Mutating a nanobody against an anti-sigma factor antagonist

The target was an anti-sigma factor antagonist from Micromonosporaceae.

Target sequence: MTSINGRWSHRICRDGATATVALSGELDMTADPALTALLTAELDHPGTEEVRADLHAVTFIDSWTISTLVRTYRAAHAGGRRFVVTQPHGHVRRVLDVAGVLATLTAPPA

Starting nanobody, numbered sequentially along the chain: QVQLQESGGGLVQAGGSLRLSCAASGITISNLLMAWYRQTPGKQRERIAIILGEGLRFYVDSVKGRFTISRDDAKNTMYLQMNSLIPEDTAVYYCNLVGFLPRGIDDFWGRGTQVTVSS

Folding the sequences together gives this model.
Amino acid sequence: MTSINGRWSHRICRDGATATVALSGELDMTADPALTALLTAELDHPGTEEVRADLHAVTFIDSWTISTLVRTYRAAHAGGRRFVVTQPHGHVRRVLDVAGVLATLTAPPA
Amino acid sequence: QVQLQESGGGLVQAGGSLRLSCAASGITISNLLMAWYRQTPGKQRERIAIILGEGLRFYVDSVKGRFTISRDDAKNTMYLQMNSLIPEDTAVYYCNLVGFLPRGIDDFWGRGTQVTVSS
């Protein structure tokens, strides 16, 4: 599904108790509240134990979107679910690393 | 032009408290990634606390439970409340703001403020 402004899109694949949200394009504050609502809906989907935000096709992320990912991570783990970021690369991986959240967001479940 | 100015450092006895401030100009700090670092002579600068977005906070183990990072958006100022200070907290404390741009990452730093904890 392409966002209202065309800067980003998403696809959802479900496999058992894991939902993967494949994100594409540029993620900044204009992606909210749609991005928050999307991730929350997948976490709350019956039978879901883990949501993966796949950033393979994401080319840009800002501090607002990083905050959204961190808030989603905390909410998931508080509710007994897992939230994991997968396949950050290039600039996006570097940004998450500089922000100090890369290890936390990409960590396998304990 | 982005400028960060730390204040609130000084000499304090062990067990005491200090509150550091980092006033920002040239940029609105709400929702941005900001951090406190500290550096002792002969060591690399250490990140000790970060604040991100709507008040998500992370701390290194050595300061957890004693230090609190916070932000006042109306004053465009970040704070570090330091309680139960020990001599090992003696360092120069730096304010850091990280800007994320399509072309890369900009780091902005204050000049630092000295904190000295005596026995």

All structures, and every verdict on whether a mutation raised, lowered or preserved binding, were computed rather than measured.

The first step put methionine in place of the nanobody's Asn31 and glycine in place of its Leu33, and predicted engagement of the target waned. These CDR1 residues had rested against the target's Trp64 and Ala99, respectively. The variant could not be placed reliably, and neither mutation could be blamed alone. The starting sequence remained the working design.

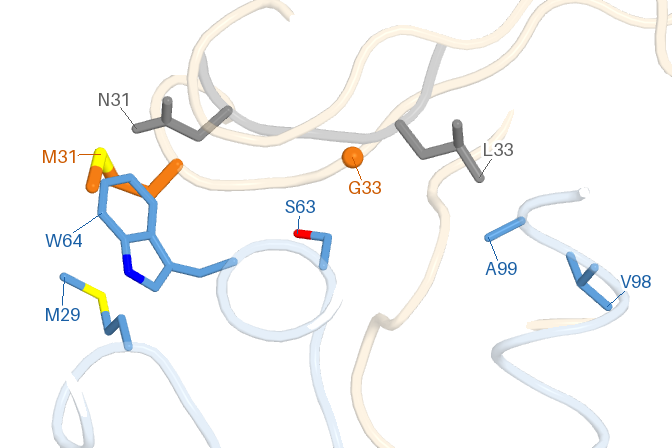
Methionine in place of Asn31 and glycine in place of Leu33 near the target's Trp64 and Ala99, with old side chains gray, new ones orange and target residues blue. Only one of the repeated predictions is pictured each time, with dashes for its possible hydrogen bonds; a bond that most other predictions lack is treated as absent in the text.

Per the model, tyrosine in place of Leu52, in CDR2, probably impaired recognition. The leucine had lain against Ser63, Ile66 and Ser67 on a target helix, whereas the variant's position was uncertain. A rigid aromatic ring may have been too bulky there, and leucine stayed.

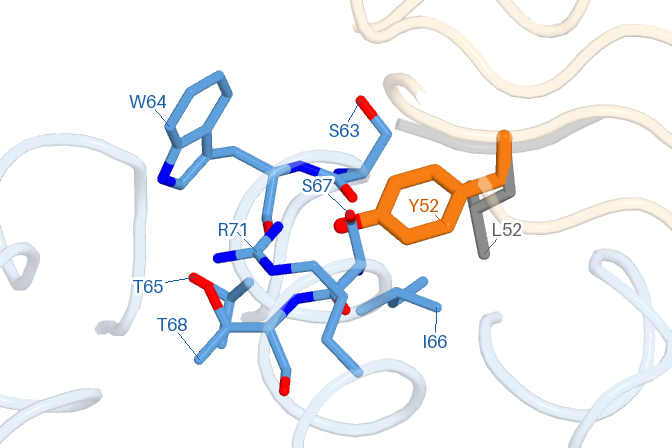
Tyrosine in place of Leu52, laid onto the earlier pose, near the target's Ser63, Ile66 and Ser67.

Isoleucine in place of Pro102, in CDR3, counted as a downgrade to predicted binding and was dropped. Proline had sat against the target's Phe60, and no dependable complex emerged without it. Isoleucine is also hydrophobic, so what went missing may have been the bend that proline imposes on a backbone.

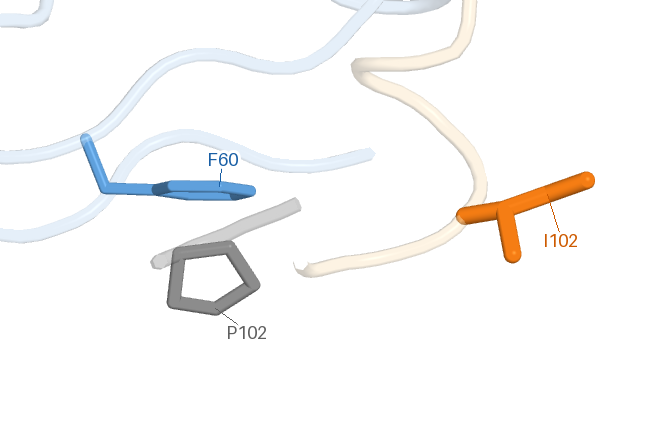
Isoleucine in place of Pro102, laid onto the earlier pose, beside the target's Phe60.

Relative to the working design, lysine in place of the nanobody's Leu33 made the modelled interaction weaker. The leucine's contact with the target's Ala99 gave way to an unresolved binding mode. Alanine offers a charged amine no side-chain partner, which plausibly favored the nonpolar leucine that was retained.

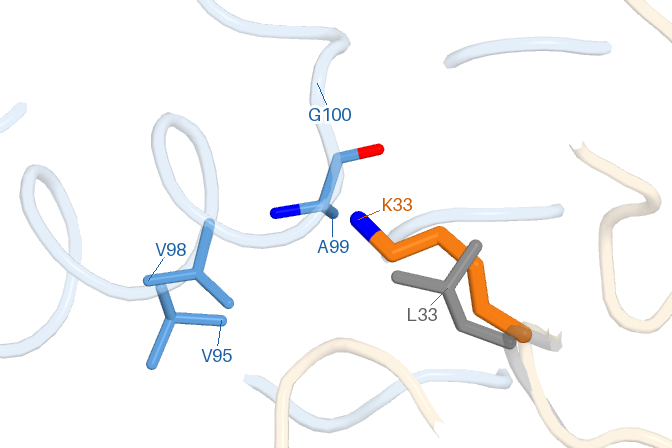
Lysine in place of Leu33, laid onto the earlier pose, near the target's Val98 and Ala99.

The next step paired phenylalanine in place of the nanobody's Leu52 with leucine in place of its Ile105, and the computed reading was a probable loss in affinity. Ile105, in CDR3, had nestled against the target's Arg94, Val95 and Val98, but the variant found no trustworthy fit. A ring at position 52 was again suspect, although the two effects could not be separated. Neither mutation was kept.

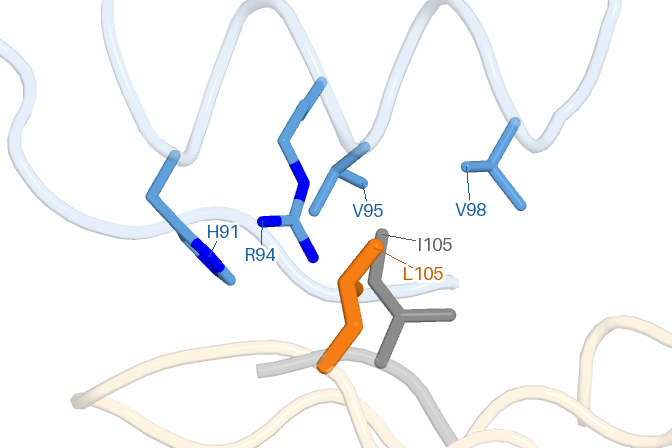
Leucine in place of Ile105, with the target's His91, Arg94, Val95 and Val98.

When the nanobody took on aspartate in place of Phe58, the result was a predicted loss of binding. This CDR2 ring had covered the target's Val70 and Arg74. Aspartate might have paired with the arginine, but no convincing arrangement appeared, suggesting that the broad nonpolar surface mattered more than an opposite charge. Phenylalanine stayed.

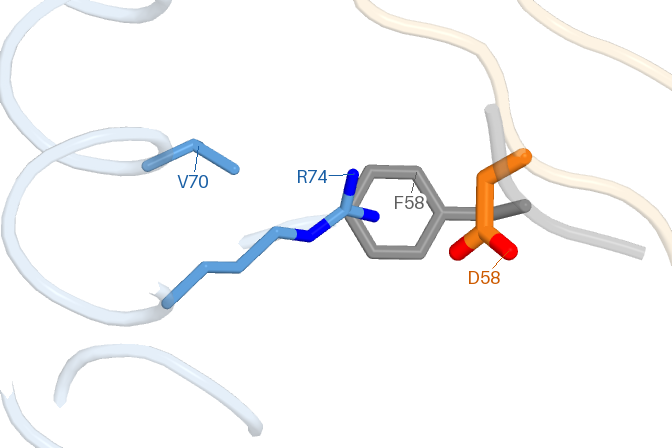
Aspartate in place of Phe58, with the target's Val70 and Arg74.

With tyrosine in place of Leu101, in CDR3, predicted engagement intensified greatly. Both residues made the same backbone hydrogen bond to the target's His91, so the local contacts did not explain the gain. Elsewhere, the nanobody's framework Arg47 gained a hydrogen bond to the backbone of the target's Ala99, its Glu54 formed a salt bridge with the target's Arg71, and its Asn31 left the target's Trp64. Tyrosine may have settled the whole nanobody into a better position. This variant became the working design.

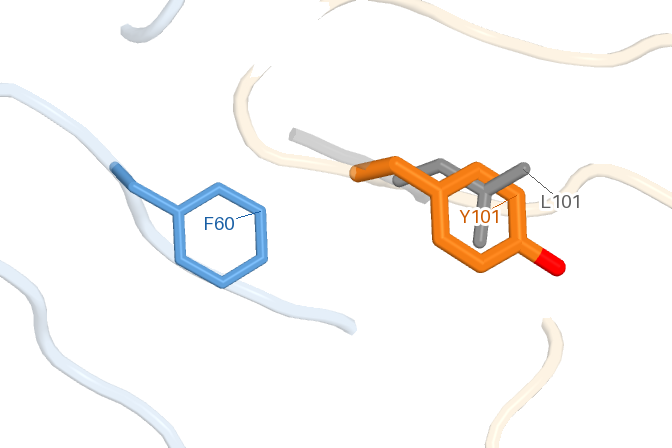
Tyrosine in place of Leu101, with the target's Phe60.

On this new background, tyrosine in place of the nanobody's Leu52 probably impaired recognition severely, according to the model. The ring kept the target's Ile66 and Ser67 but traded Ser63 for Val70. The nanobody's Asn31 returned to the target's Trp64 and its Leu33 made a backbone hydrogen bond to Ser63, while its Arg47 lost the bond to Ala99. The larger side chain seemed to shift the interface, and the added contacts did not compensate. Leucine was retained.

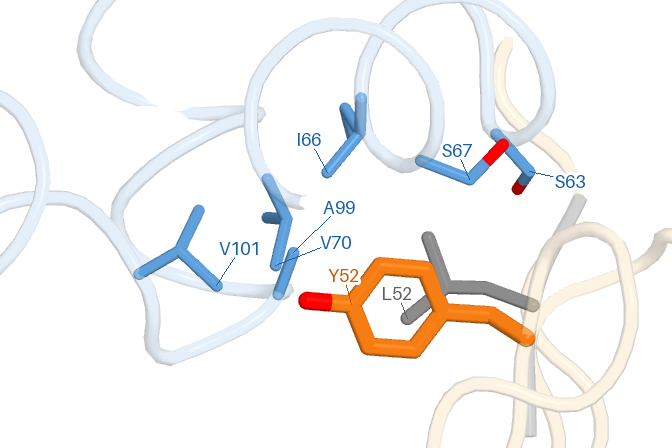
Tyrosine in place of Leu52, with the target's Ser63, Ile66, Ser67 and Val70.

Tyrosine in place of Phe100, in CDR3, amounted to a large downgrade in computed binding and was discarded. Phenylalanine had been lodged among the target's Asp62, Ser63, Ile66, Val95 and Val98, and adding just a hydroxyl left the complex ill defined. That snug, partly hydrophobic site probably lacked either room or a hydrogen-bond partner for it.

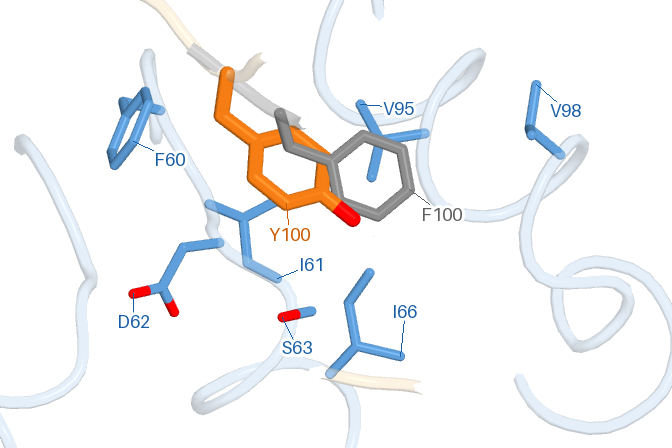
Tyrosine in place of Phe100, among the target's Asp62, Ser63, Ile66, Val95 and Val98.

Compared with the working design, leucine in place of Gly104 made the predicted interaction much weaker. This CDR3 glycine had only grazed the target's His91, yet the variant had no reliable placement. A bulky side chain may have crowded the loop or altered its shape, so the mutation was left behind.

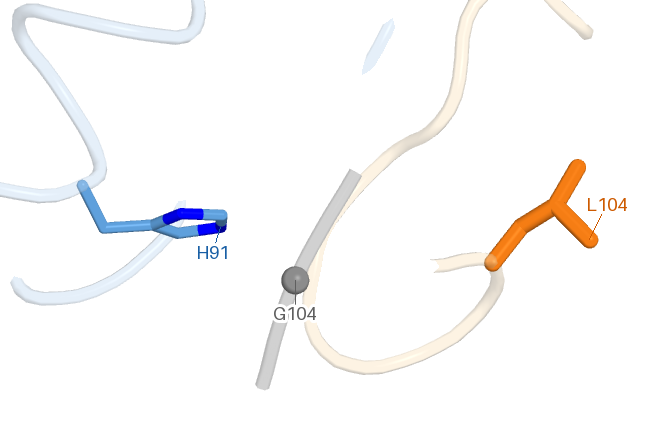
Leucine in place of Gly104, laid onto the earlier pose, near the target's His91.

For isoleucine in place of Leu32, in CDR1, the calculation pointed to a steep loss in affinity. Either residue merely brushed the target's Ser63, and the only new contact was between the nanobody's Val98 and the target's own Val98. The contacts did not account for the loss, and leucine stayed.

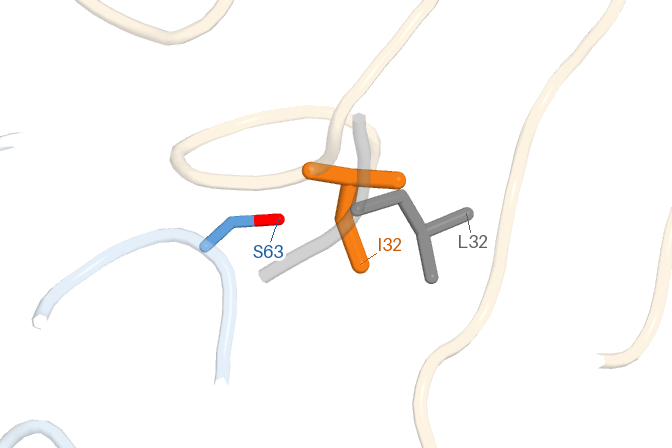
Isoleucine in place of Leu32, near the target's Ser63.

Giving the nanobody valine in place of Leu33 and phenylalanine in place of Leu56 resulted in a large predicted loss of binding. The shorter valine gave up the target's Ala99 and scarcely reached Ser63, while position 56, in CDR2, kept the target's Ser67 but exchanged Val70 for Arg71. The nanobody's Ile50 now met Ala99, but its Arg47 lost the hydrogen bond there, and its Leu52 came away from Ser63 and Ile66. Either mutation could have driven this rearrangement, and both were dropped.

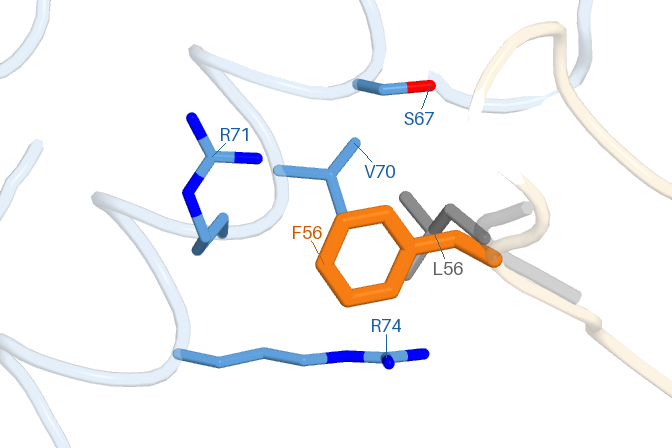
Phenylalanine in place of Leu56, with the target's Ser67, Val70, Arg71 and Arg74.

With aspartate in place of the nanobody's Glu54 and serine in place of its Gly104, modelled engagement intensified. In CDR2, the shorter acid preserved the contact with the target's Trp64 and the salt bridge to Arg71, and now also met and hydrogen-bonded to Ser67. Serine, like glycine, hardly touched the target's His91. The nanobody's Leu52 lost contact with the target's Ser63, as did its Phe58 with the target's Val101. The new hydrogen bond was a plausible source of the gain, but neither mutation was tested alone. Both entered the working design.

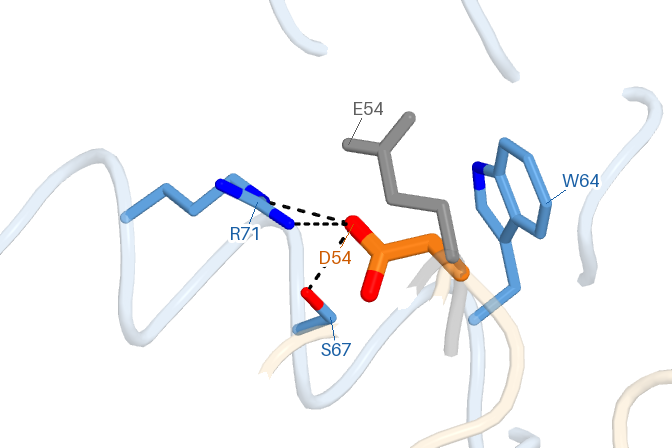
Aspartate in place of Glu54, with the target's Trp64, Ser67 and Arg71.

Per the model, threonine in place of Arg57, in CDR2, probably left recognition intact. Both side chains only skimmed the target's Arg74, which may explain why size and charge mattered little. With no clear gain, the working design kept arginine.

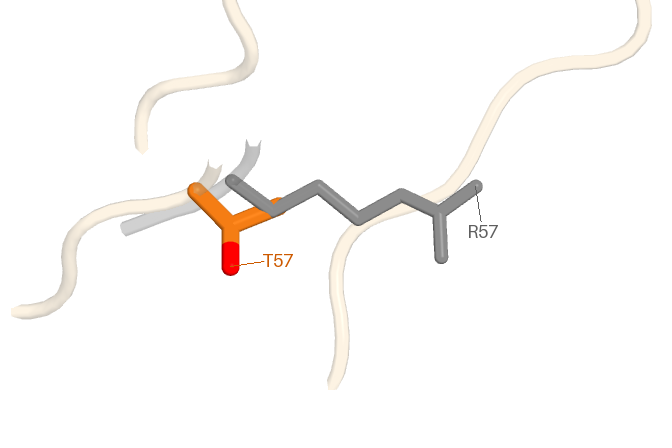
Threonine in place of Arg57, with no target residue close enough to be drawn.

Phenylalanine in place of the nanobody's Leu56, this time alone, was a major downgrade to expected binding. Leucine had fitted against the target's Ser67, Val70 and Arg71, whereas the variant could not be positioned with confidence. This stretch of helix apparently suited a compact aliphatic side chain better than a ring, and leucine stayed.

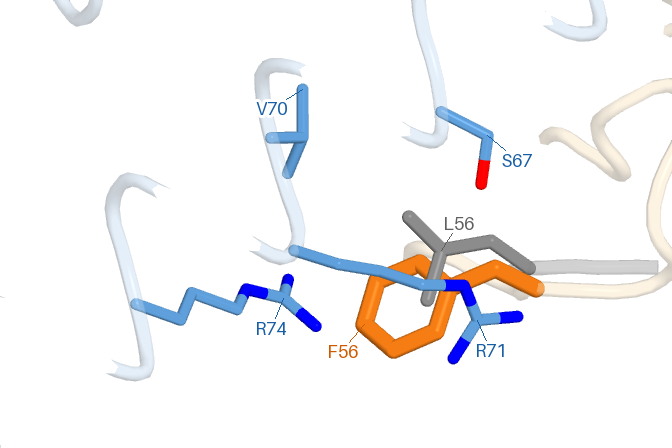
Phenylalanine in place of Leu56, laid onto the earlier pose, near the target's Ser67, Val70 and Arg71.

Relative to the working design, lysine in place of the nanobody's Phe58 made the computed interaction far weaker and was not adopted. The ring's contacts with the target's Val70 and Arg74 gave way to an uncertain complex. Repulsion from the arginine may have contributed, but aspartate had also fared poorly, so loss of the ring was the likelier shared cause.

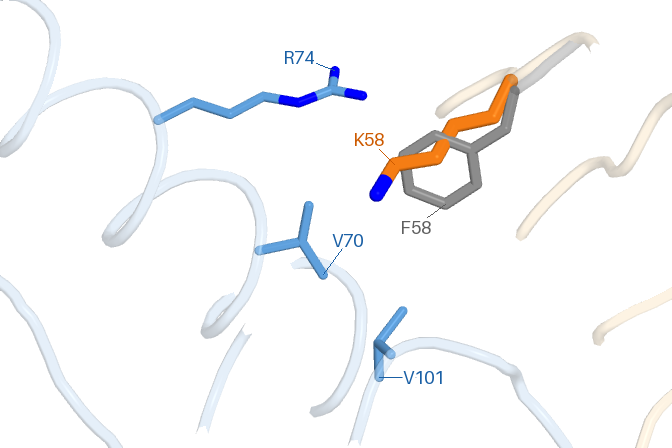
Lysine in place of Phe58, laid onto the earlier pose, near the target's Val70 and Arg74.

The best design overall carried aspartate in place of Glu54, tyrosine in place of Leu101 and serine in place of Gly104. It had a confidently modelled interface and was predicted to bind far better than the starting nanobody.

Final sequence: QVQLQESGGGLVQAGGSLRLSCAASGITISNLLMAWYRQTPGKQRERIAIILGDGLRFYVDSVKGRFTISRDDAKNTMYLQMNSLIPEDTAVYYCNLVGFYPRSIDDFWGRGTQVTVSS

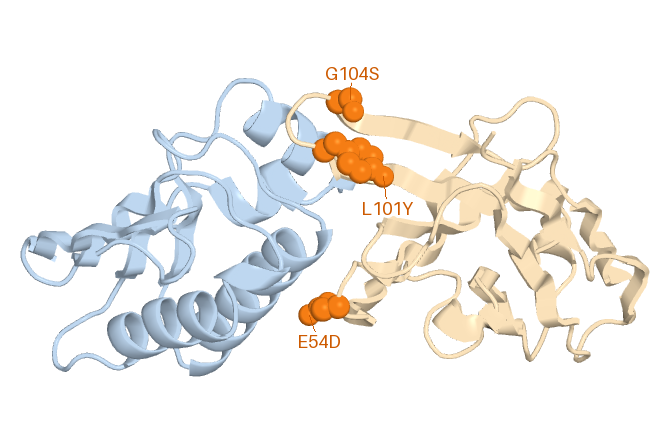
The whole final complex, with the target pale blue, the nanobody pale orange and the side chains that differ from the start as orange spheres.

For this target, the predictions favored closely fitted nonpolar side chains supported by well-placed polar ones. Along the target helix running from Ser63 to Arg74, they favored the nanobody's leucines at 52 and 56, phenylalanine at 58, and an acid at 54 able to reach the target's Arg71, with aspartate preferred when accompanied by serine at 104. In CDR3, they favored phenylalanine at 100 between the target's Ile66 and Val95, proline at 102 against its Phe60, and tyrosine at 101, whose backbone bonded to its His91. The nanobody's Leu33 met the target's Ala99, its Ile105 met His91, Arg94 and Val95, and its Arg47 bonded to the backbone of Val98 and Ala99, although Ile105 was never varied alone and Arg47 not at all.

The predictions argued against giving the nanobody rings at 52 or 56, either charge at 58, lysine at 33, a ring hydroxyl at 100, leucine at 104, or isoleucine at 32 or 102. They left room for change at position 57, where threonine served about as well as arginine.